A tyrosine on a loop marks the site studied here on a chromo domain-containing protein from Fusarium. The binder is an 82-residue minibinder that meets this target through its second and third helices.

Target sequence: MAHHISSPNSWTITPSPMESVHPNFLILKHKVDTVGDKDGPFVALFIKGSKSRARWEGWVDERLVHERDEGKLLTYWQKVGGRDAQGLGETYPLRILHAHRRRKNGQGTEYFVQYVGYPNDDAINQWEPESKVLEA

Starting binder: GFTEESVRQIVQQSADEVNEIDAASGGLTSEEKRNRYSKVKEYLAEEARAVRKAAEENEDLDDALREATDLHRKIYHLVAAQ

Folding the sequences together gives this model.
């Protein structure tokens, strides 16, 4: 019987499609699907770059692009006239920055999050309830 | 010190300034709009940081602080759009 079991401190790790892409990649365009979306809009970026010296291109989830190169993503959104102008203003994926805190009056667990598509800025970041964070 | 009402007044003042810029926008260049939105954003950011520090000791401020950070995110996009 194999001794391998999932790490107790991590979820099953799925490799990012961006992991092996050369850092000089380009973001060319995006697509948004807001119809029937319970967790906010689905946003993907079309990436052109290279893997192992070969050309590569494909659609990549915004969360993964943000984690790969925040600066490049934010510059892209500015170039196309701002993320909100693309119909994304009131909904967006959440990103966890802190592990947690508990509310003193038994209100459960909260996470301090950075929002995908936004800078890591304490004036923008917010404590969000665990239920909202887990839905995203 | 901050109260829930004083924080909401800060948020409302910032929202009103944004609305004034919007109303005047036909007579402003993109650079002028960016500069004016940026001033509101910077003011609100400084206040939100101070409120967050106070909110560590006063849970009554949490809802108003959320309103401030929500507006700050909106203004961030307005600046980026210019």
């Amino acid at each position: 019987m194999a001794h391998h079991i999932s790490s107790p401190n991590s979820w099953t790790i799925t490799p990012s499609p961006m992991e092996s892409v050369h850092p000089n990649f380009l973001i060319l365009k995006h697509k948004v699907d807001t119809v029937g979306d319970k967790d906010g809009p689905f946003v993907a970026l079309f990436i052109k770059g290279s893997k192992s010296r070969a050309r590569w291109e494909g659609w990549v989830d915004e969360r993964l692009v943000h984690e790969r190169d925040e600066g490049k993503l934010l510059t892209y959104w500015q170039k196309v006239g701002g993320r909100d102008a693309q119909g994304l203003g009131e909904t967006y994926p959440l990103r966890i920055l802190h592990a947690h805190r508990r509310r003193k009056n038994g209100q459960g667990t909260e996470y301090f999050v950075q929002y995908v598509g936004y800078p890591n800025d304490d004036a923008i970041n917010q404590w969000e309830p665990e239920s909202k964070v887990l839905e995203a | 010190g901050f109260t829930e009402e004083s924080v909401r007044q800060i948020v409302q003042q910032s929202a009103d300034e944004v609305n004034e810029i919007d109303a005047a926008s036909g007579g402003l260049t993109s650079e002028e709009k960016r500069n004016r939105y940026s001033k509101v954003k910077e003011y609100l950011a400084e206040e939100a940081r101070a409120v967050r520090k106070a909110a560590e000791e006063n849970e009554d401020l949490d809802d108003a602080l959320r309103e401030a950070t929500d507006l700050h995110r909106k203004i961030y996009h307005l600046v980026a759009a210019q």

Every structure and change in binding here is computed rather than measured. Each mutant alters the binder and is compared with the baseline, the best design so far.

## Mutant 1

Q: How would you describe the impact of R73W on binding?

A: Negative, by prediction. Binder Arg73, on helix 3, hydrogen-bonds to the target's Tyr92 and Ile124 backbone while lying against Tyr115 and Tyr118. Tryptophan yields no reliable model of the complex, so its contacts are unknown.

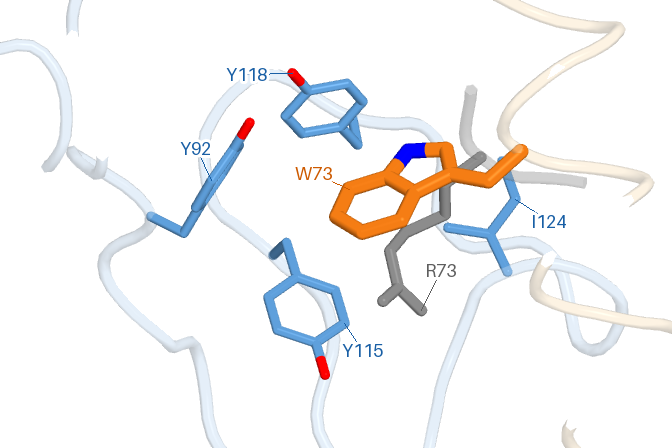
R73W, with the old side chain gray, the new one orange, and target Tyr92, Tyr115, Tyr118 and Ile124 blue. Here and below, any dashes link polar atoms that lie close in one sampled model; the text follows the consensus of the predictions, so the two can differ.

## Mutant 2

Q: Does A48V strengthen how the binder holds onto the target?

A: Yes, predicted binding strengthens greatly. On helix 2, binder Ala48 has no lasting target contact, whereas valine reaches target Ala123. Its extra methyl groups probably fill a small gap. A48V joins the baseline.

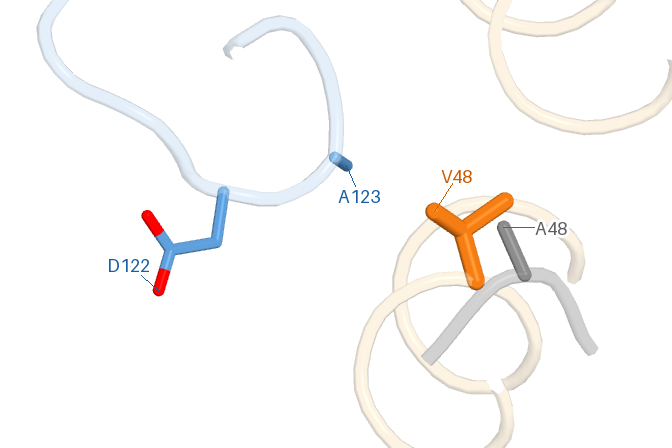
A48V beside target Asp122 and Ala123.

## Mutant 3

Q: Would R73K disrupt binding to the target?

A: Yes, severe disruption is predicted. In this baseline, binder Arg73 rests against target Thr91 and Tyr118, while lysine touches Tyr118 and Ile124. Both are positive, so arginine's length and flat tip may matter beyond its charge.

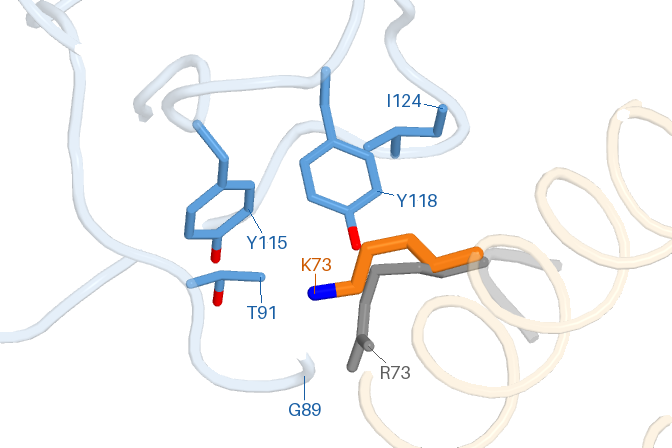
R73K with target Thr91, Tyr118 and Ile124.

## Mutant 4

Q: How would you describe the impact of R49Y?

A: Negative, the prediction says. Binder Arg49, on helix 2, forms a salt bridge with target Asp121. Tyrosine substitutes a hydrogen bond and leans on target Asp122 and Ala123, which apparently cannot repay the lost charge pairing.

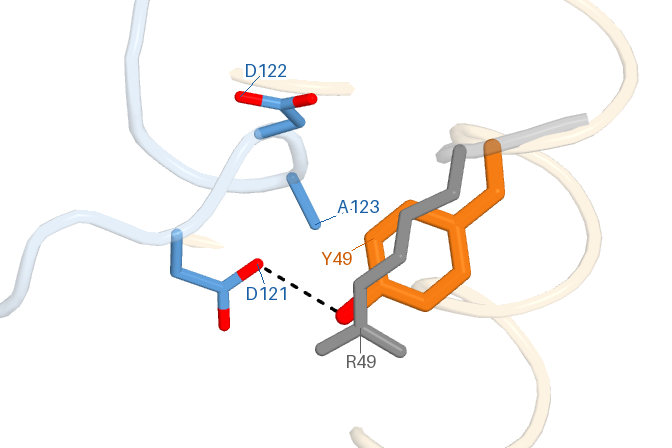
R49Y near target Asp121, Asp122 and Ala123.

## Mutant 5

Q: Does R73Y strengthen the binder's hold?

A: No, modelled binding gets much weaker. Tyrosine keeps arginine's contact with target Tyr118 and adds a hydrogen bond to it, but leaves target Thr91. A rigid, neutral ring seems a poor substitute for arginine.

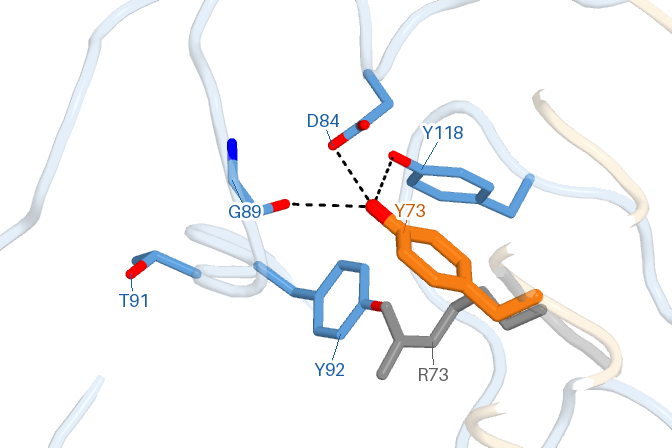
R73Y with target Thr91, Tyr92 and Tyr118.

## Mutant 6

Q: Would T69I disrupt binding?

A: Yes, disruption is expected. Binder Thr69, on helix 3, touches target Ile124, and isoleucine also reaches Gln126. Elsewhere, binder His77 loses its hydrogen bond to target Tyr118, so the added bulk may shift the helix.

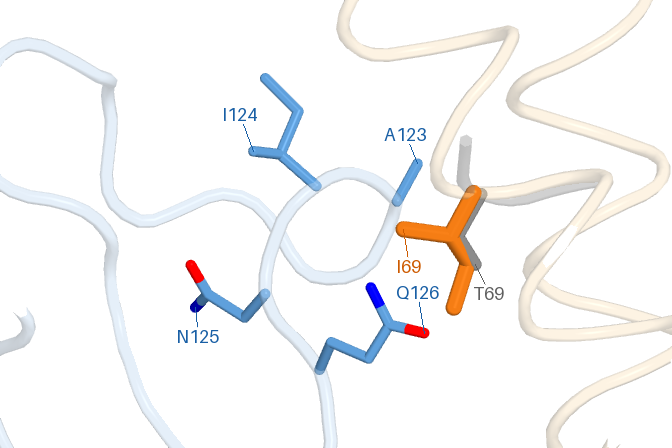
T69I beside target Ile124 and Gln126.

## Mutant 7

Q: What is the impact of H77K on binding?

A: Negligible, as computed. Binder His77, on helix 3, contacts target Arg83 and Asp84 and hydrogen-bonds to Tyr118. Lysine trades that bond and the Arg83 contact for a salt bridge with Asp84, perhaps an even exchange. The baseline keeps histidine.

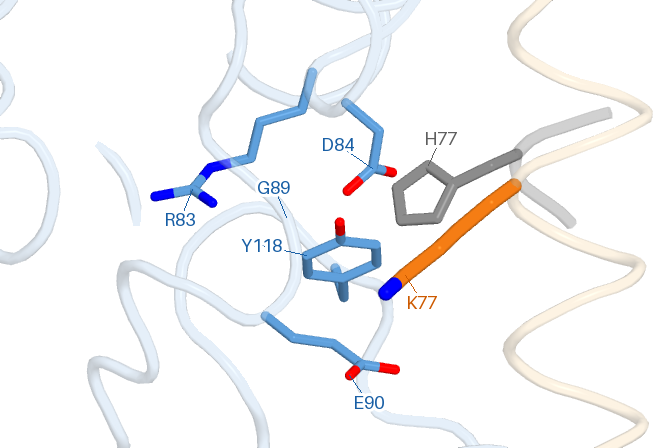
H77K with target Arg83, Asp84 and Tyr118.

## Mutant 8

Q: Does H72F strengthen binding?

A: No, predicted binding falls sharply. Binder His72, on helix 3, sits against target Ala123 and Ile124 and hydrogen-bonds to the Ala123 backbone. Phenylalanine preserves only the packing. The missing bond may matter in this baseline, though other contacts rearrange too.

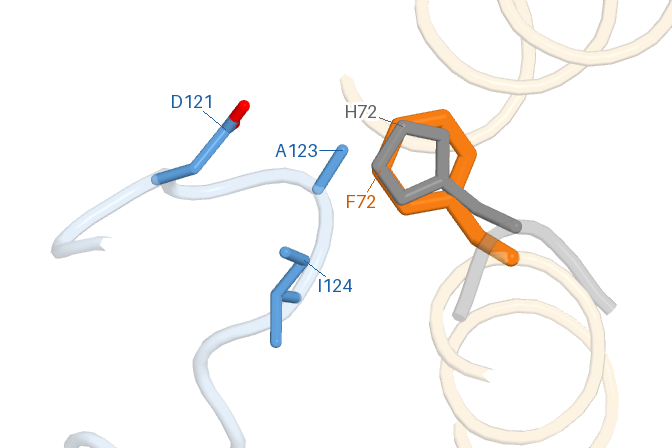
H72F near target Ala123 and Ile124.

## Mutant 9

Q: Would V48L disrupt binding to the target?

A: Yes, badly, according to the prediction. Binder Val48 fits against target Ala123, but with leucine the binder cannot be placed with confidence. The space that accepts valine may be too small for a longer side chain.

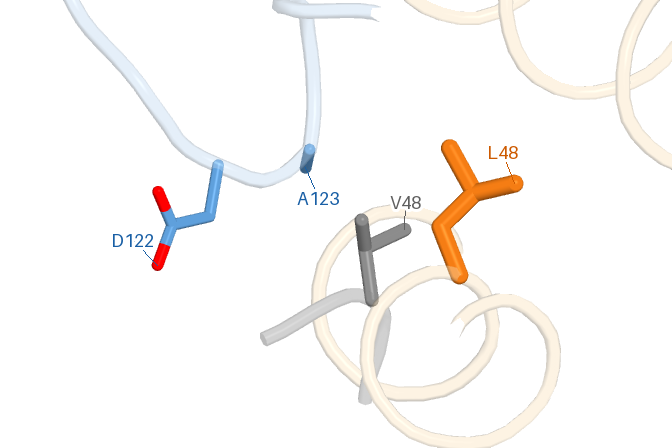
V48L beside target Asp122 and Ala123.

## Mutant 10

Q: How would you describe the impact of H72Y?

A: Strongly negative in the model. Tyrosine retains histidine's packing but hydrogen-bonds to target Asp121 instead of the Ala123 backbone. Binder Asp60 also loses its salt bridge to target Lys104, suggesting that the larger ring unsettles this particular baseline.

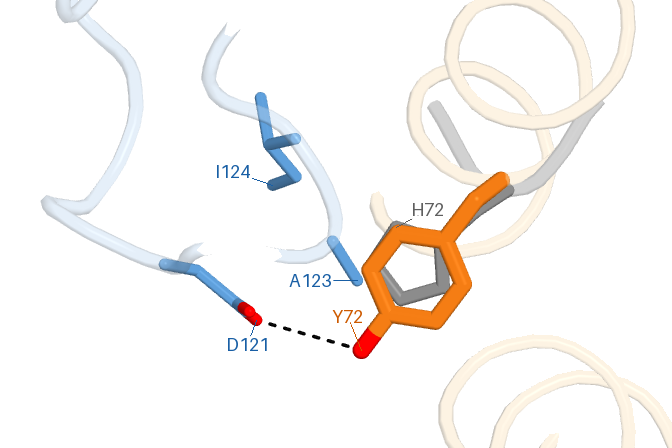
H72Y with target Asp121, Ala123 and Ile124.

## Mutant 11

Q: Does E59K strengthen the binder's grip?

A: No, computed binding is far weaker. Binder Glu59, on helix 3, lies against target Lys104 in a positively charged stretch. Lysine brings another positive charge close to target Arg101, making repulsion the likely cause.

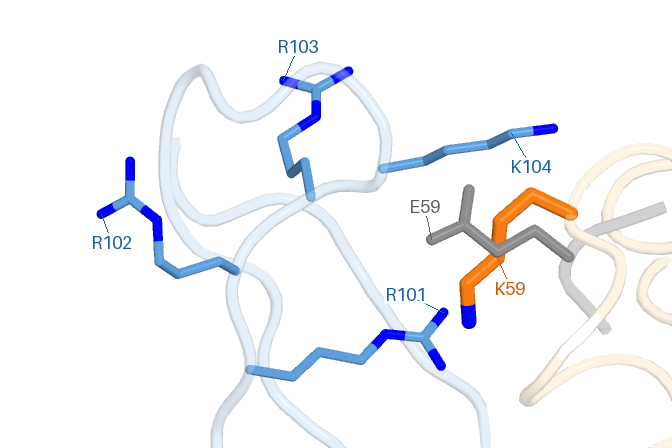
E59K near target Arg101, Arg103 and Lys104.

## Mutant 12

Q: Would A81L disrupt binding?

A: Yes, a large loss is predicted. Binder Ala81, at the end of helix 3, shares a backbone-to-backbone hydrogen bond with target Gly81. Leucine merely grazes target Ala85, and its bulk may hold the two backbones apart.

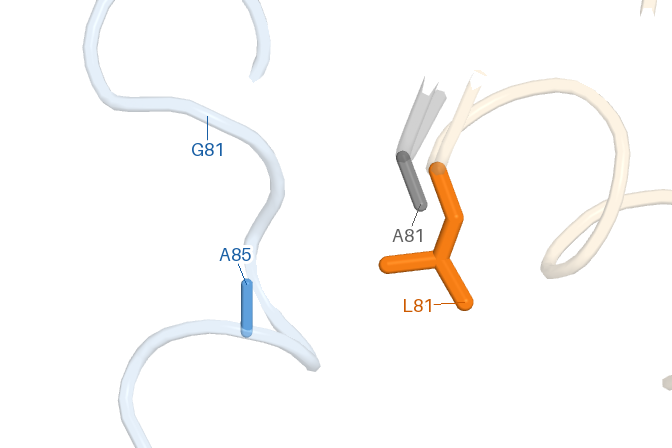
A81L with target Gly81 and Ala85.

## Mutant 13

Q: What impact does R52L have on binding?

A: Negative, as modelled. Binder Arg52, on helix 2, rests on target Phe112 and hydrogen-bonds to the backbones of Asp122 and Asn125. Leucine touches Phe112 and Asp122, but its side chain cannot form hydrogen bonds, which probably explains the loss.

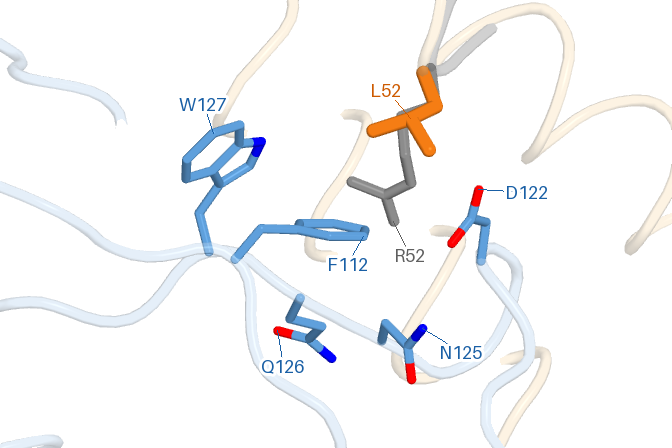
R52L beside target Phe112, Asp122 and Asn125.

## Mutant 14

Q: Does H77E strengthen how the binder holds onto the target?

A: Yes, it strengthens predicted binding. Glutamate keeps histidine's packing and its hydrogen bond to target Tyr118, and adds bonds to the backbones of target Arg83 and Asp84. Backbone NH groups suit a carboxylate, apparently enough to outweigh Asp84's nearby negative charge. H77E joins A48V in the baseline.

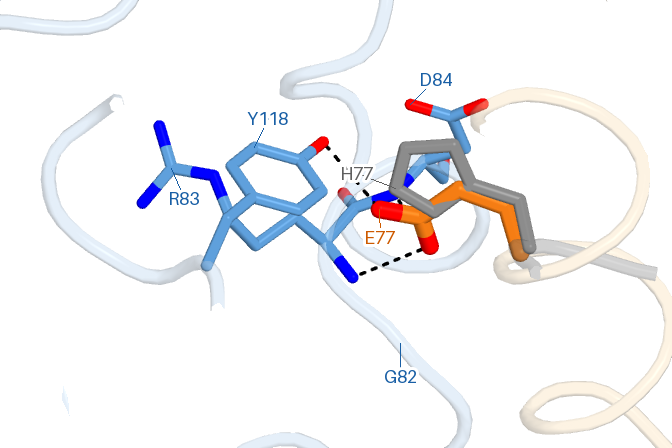
H77E with target Arg83, Asp84 and Tyr118.

## Mutant 15

Q: Would K74R disrupt binding?

A: No, modelled binding looks undisturbed. Binder Lys74, on helix 3, forms a salt bridge with target Asp84, while arginine finds no stable partner. That bridge seems to contribute little. The baseline keeps lysine.

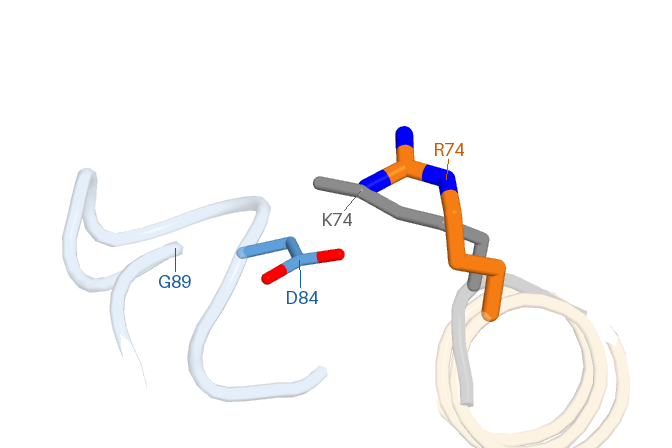
K74R near target Asp84 and Gly89.

## Mutant 16

Q: How would you describe the impact of D62A?

A: Negligible, by prediction. Alanine removes the salt bridge between binder Asp62, on helix 3, and target Arg103. Binder Glu59 still pairs with that arginine, which may cushion the loss. The baseline is unchanged.

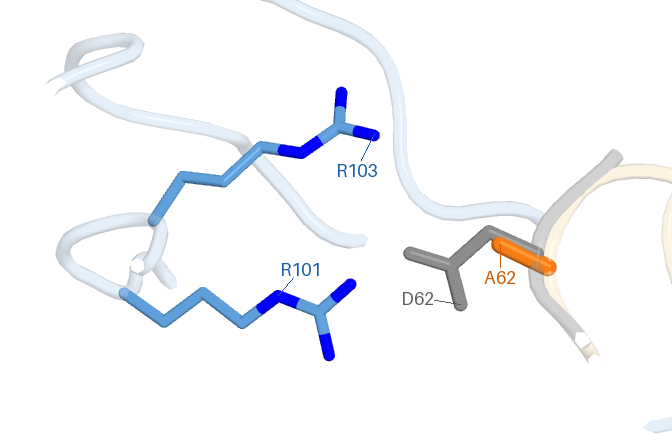
D62A with target Arg101 and Arg103.

## Mutant 17

Q: Does R52Y strengthen binding?

A: No, computed binding stays roughly where it was. Tyrosine loses arginine's bond to the target's Asp122 backbone, but keeps the Phe112 contact and Asn125 backbone bond, and also reaches Trp127. Packing combined with a hydrogen bond may be what leucine lacks. The baseline keeps arginine.

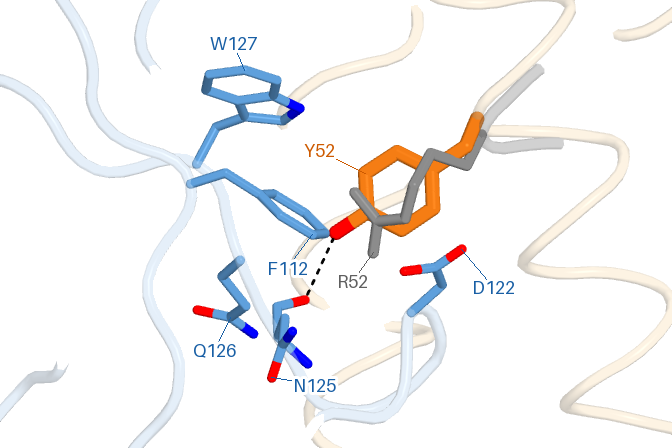
R52Y beside target Phe112, Asn125 and Trp127.

## Mutant 18

Q: Would E77D disrupt binding to the target?

A: Yes, predicted binding is disrupted. Aspartate still hydrogen-bonds to target Tyr118 but loses glutamate's bonds to the Arg83 and Asp84 backbones. One carbon shorter, it probably suffers the repulsion from target Asp84 without that compensation.

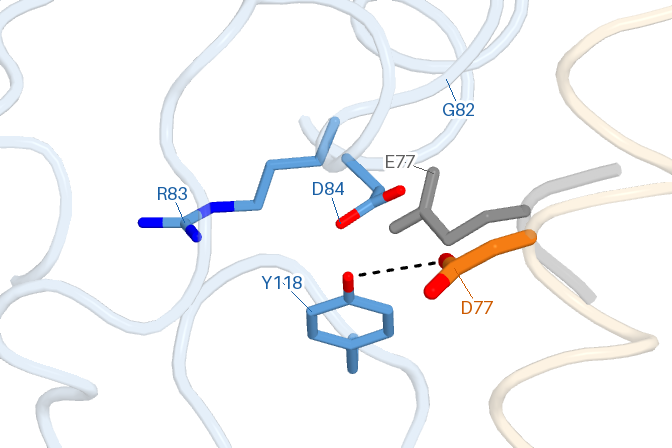
E77D with target Arg83, Asp84 and Tyr118.

## Mutant 19

Q: What is the impact of H72Y on a baseline that now includes H77E?

A: Negligible, the model suggests. Tyrosine again swaps histidine's bond to the target's Ala123 backbone for one to Asp121. These contacts do not explain why the earlier large penalty disappears, so the effect seems to depend on the surrounding design. The baseline keeps histidine.

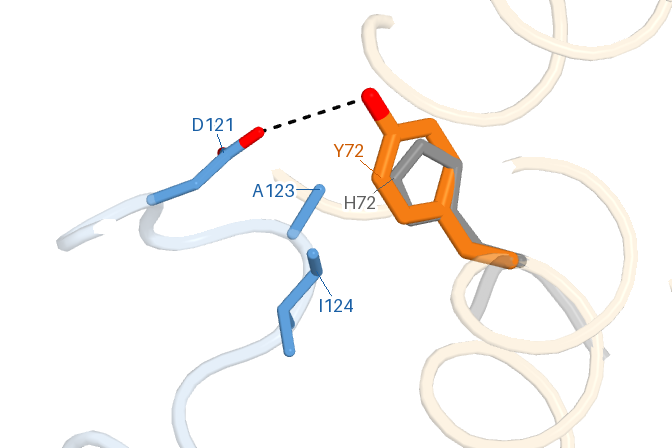
H72Y near target Asp121, Ala123 and Ile124.

## What the target wants

The best design is A48V+H77E, which has a confidently modelled interface and is predicted to bind far better than the start.

Final binder: GFTEESVRQIVQQSADEVNEIDAASGGLTSEEKRNRYSKVKEYLAEEVRAVRKAAEENEDLDDALREATDLHRKIYELVAAQ

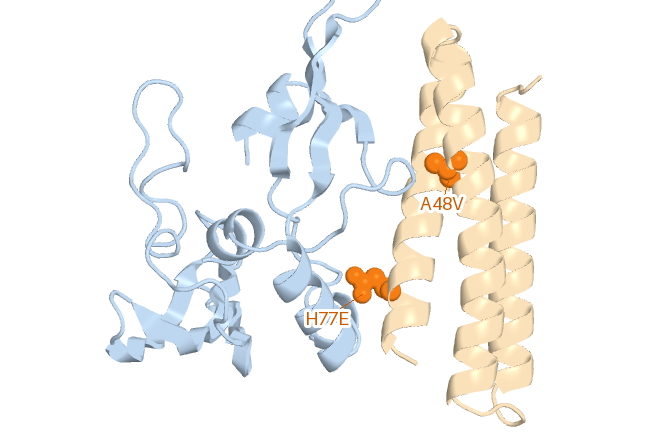
The final complex, with the target pale blue, the binder pale orange and the A48V+H77E side chains as orange spheres.

On the binder's helix 2, the predictions favor a compact hydrophobic side chain at position 48, where valine fits target Ala123 better than alanine or leucine. They favor arginine at 49, opposite target Asp121. Position 52 does best with arginine or tyrosine, each able to cover target Phe112 while bonding to the Asn125 backbone.

On helix 3, they favor glutamate at 59, facing the target's positive stretch, threonine at 69 and a small residue at 81. Binder Arg73 and Glu77 gather around target Tyr118 along with the untested Tyr76, and Glu77 is long enough to reach the target's backbone. Histidine is the safest choice at 72, since tyrosine is tolerated in only one of two settings. The salt bridges from binder Asp62 and Lys74 each appear dispensable.

The predictions argue against replacing binder Arg73, shortening Glu77, placing a positive charge at 59, using a purely hydrophobic side chain at 52 or 72, and crowding 48 or 81 with leucine.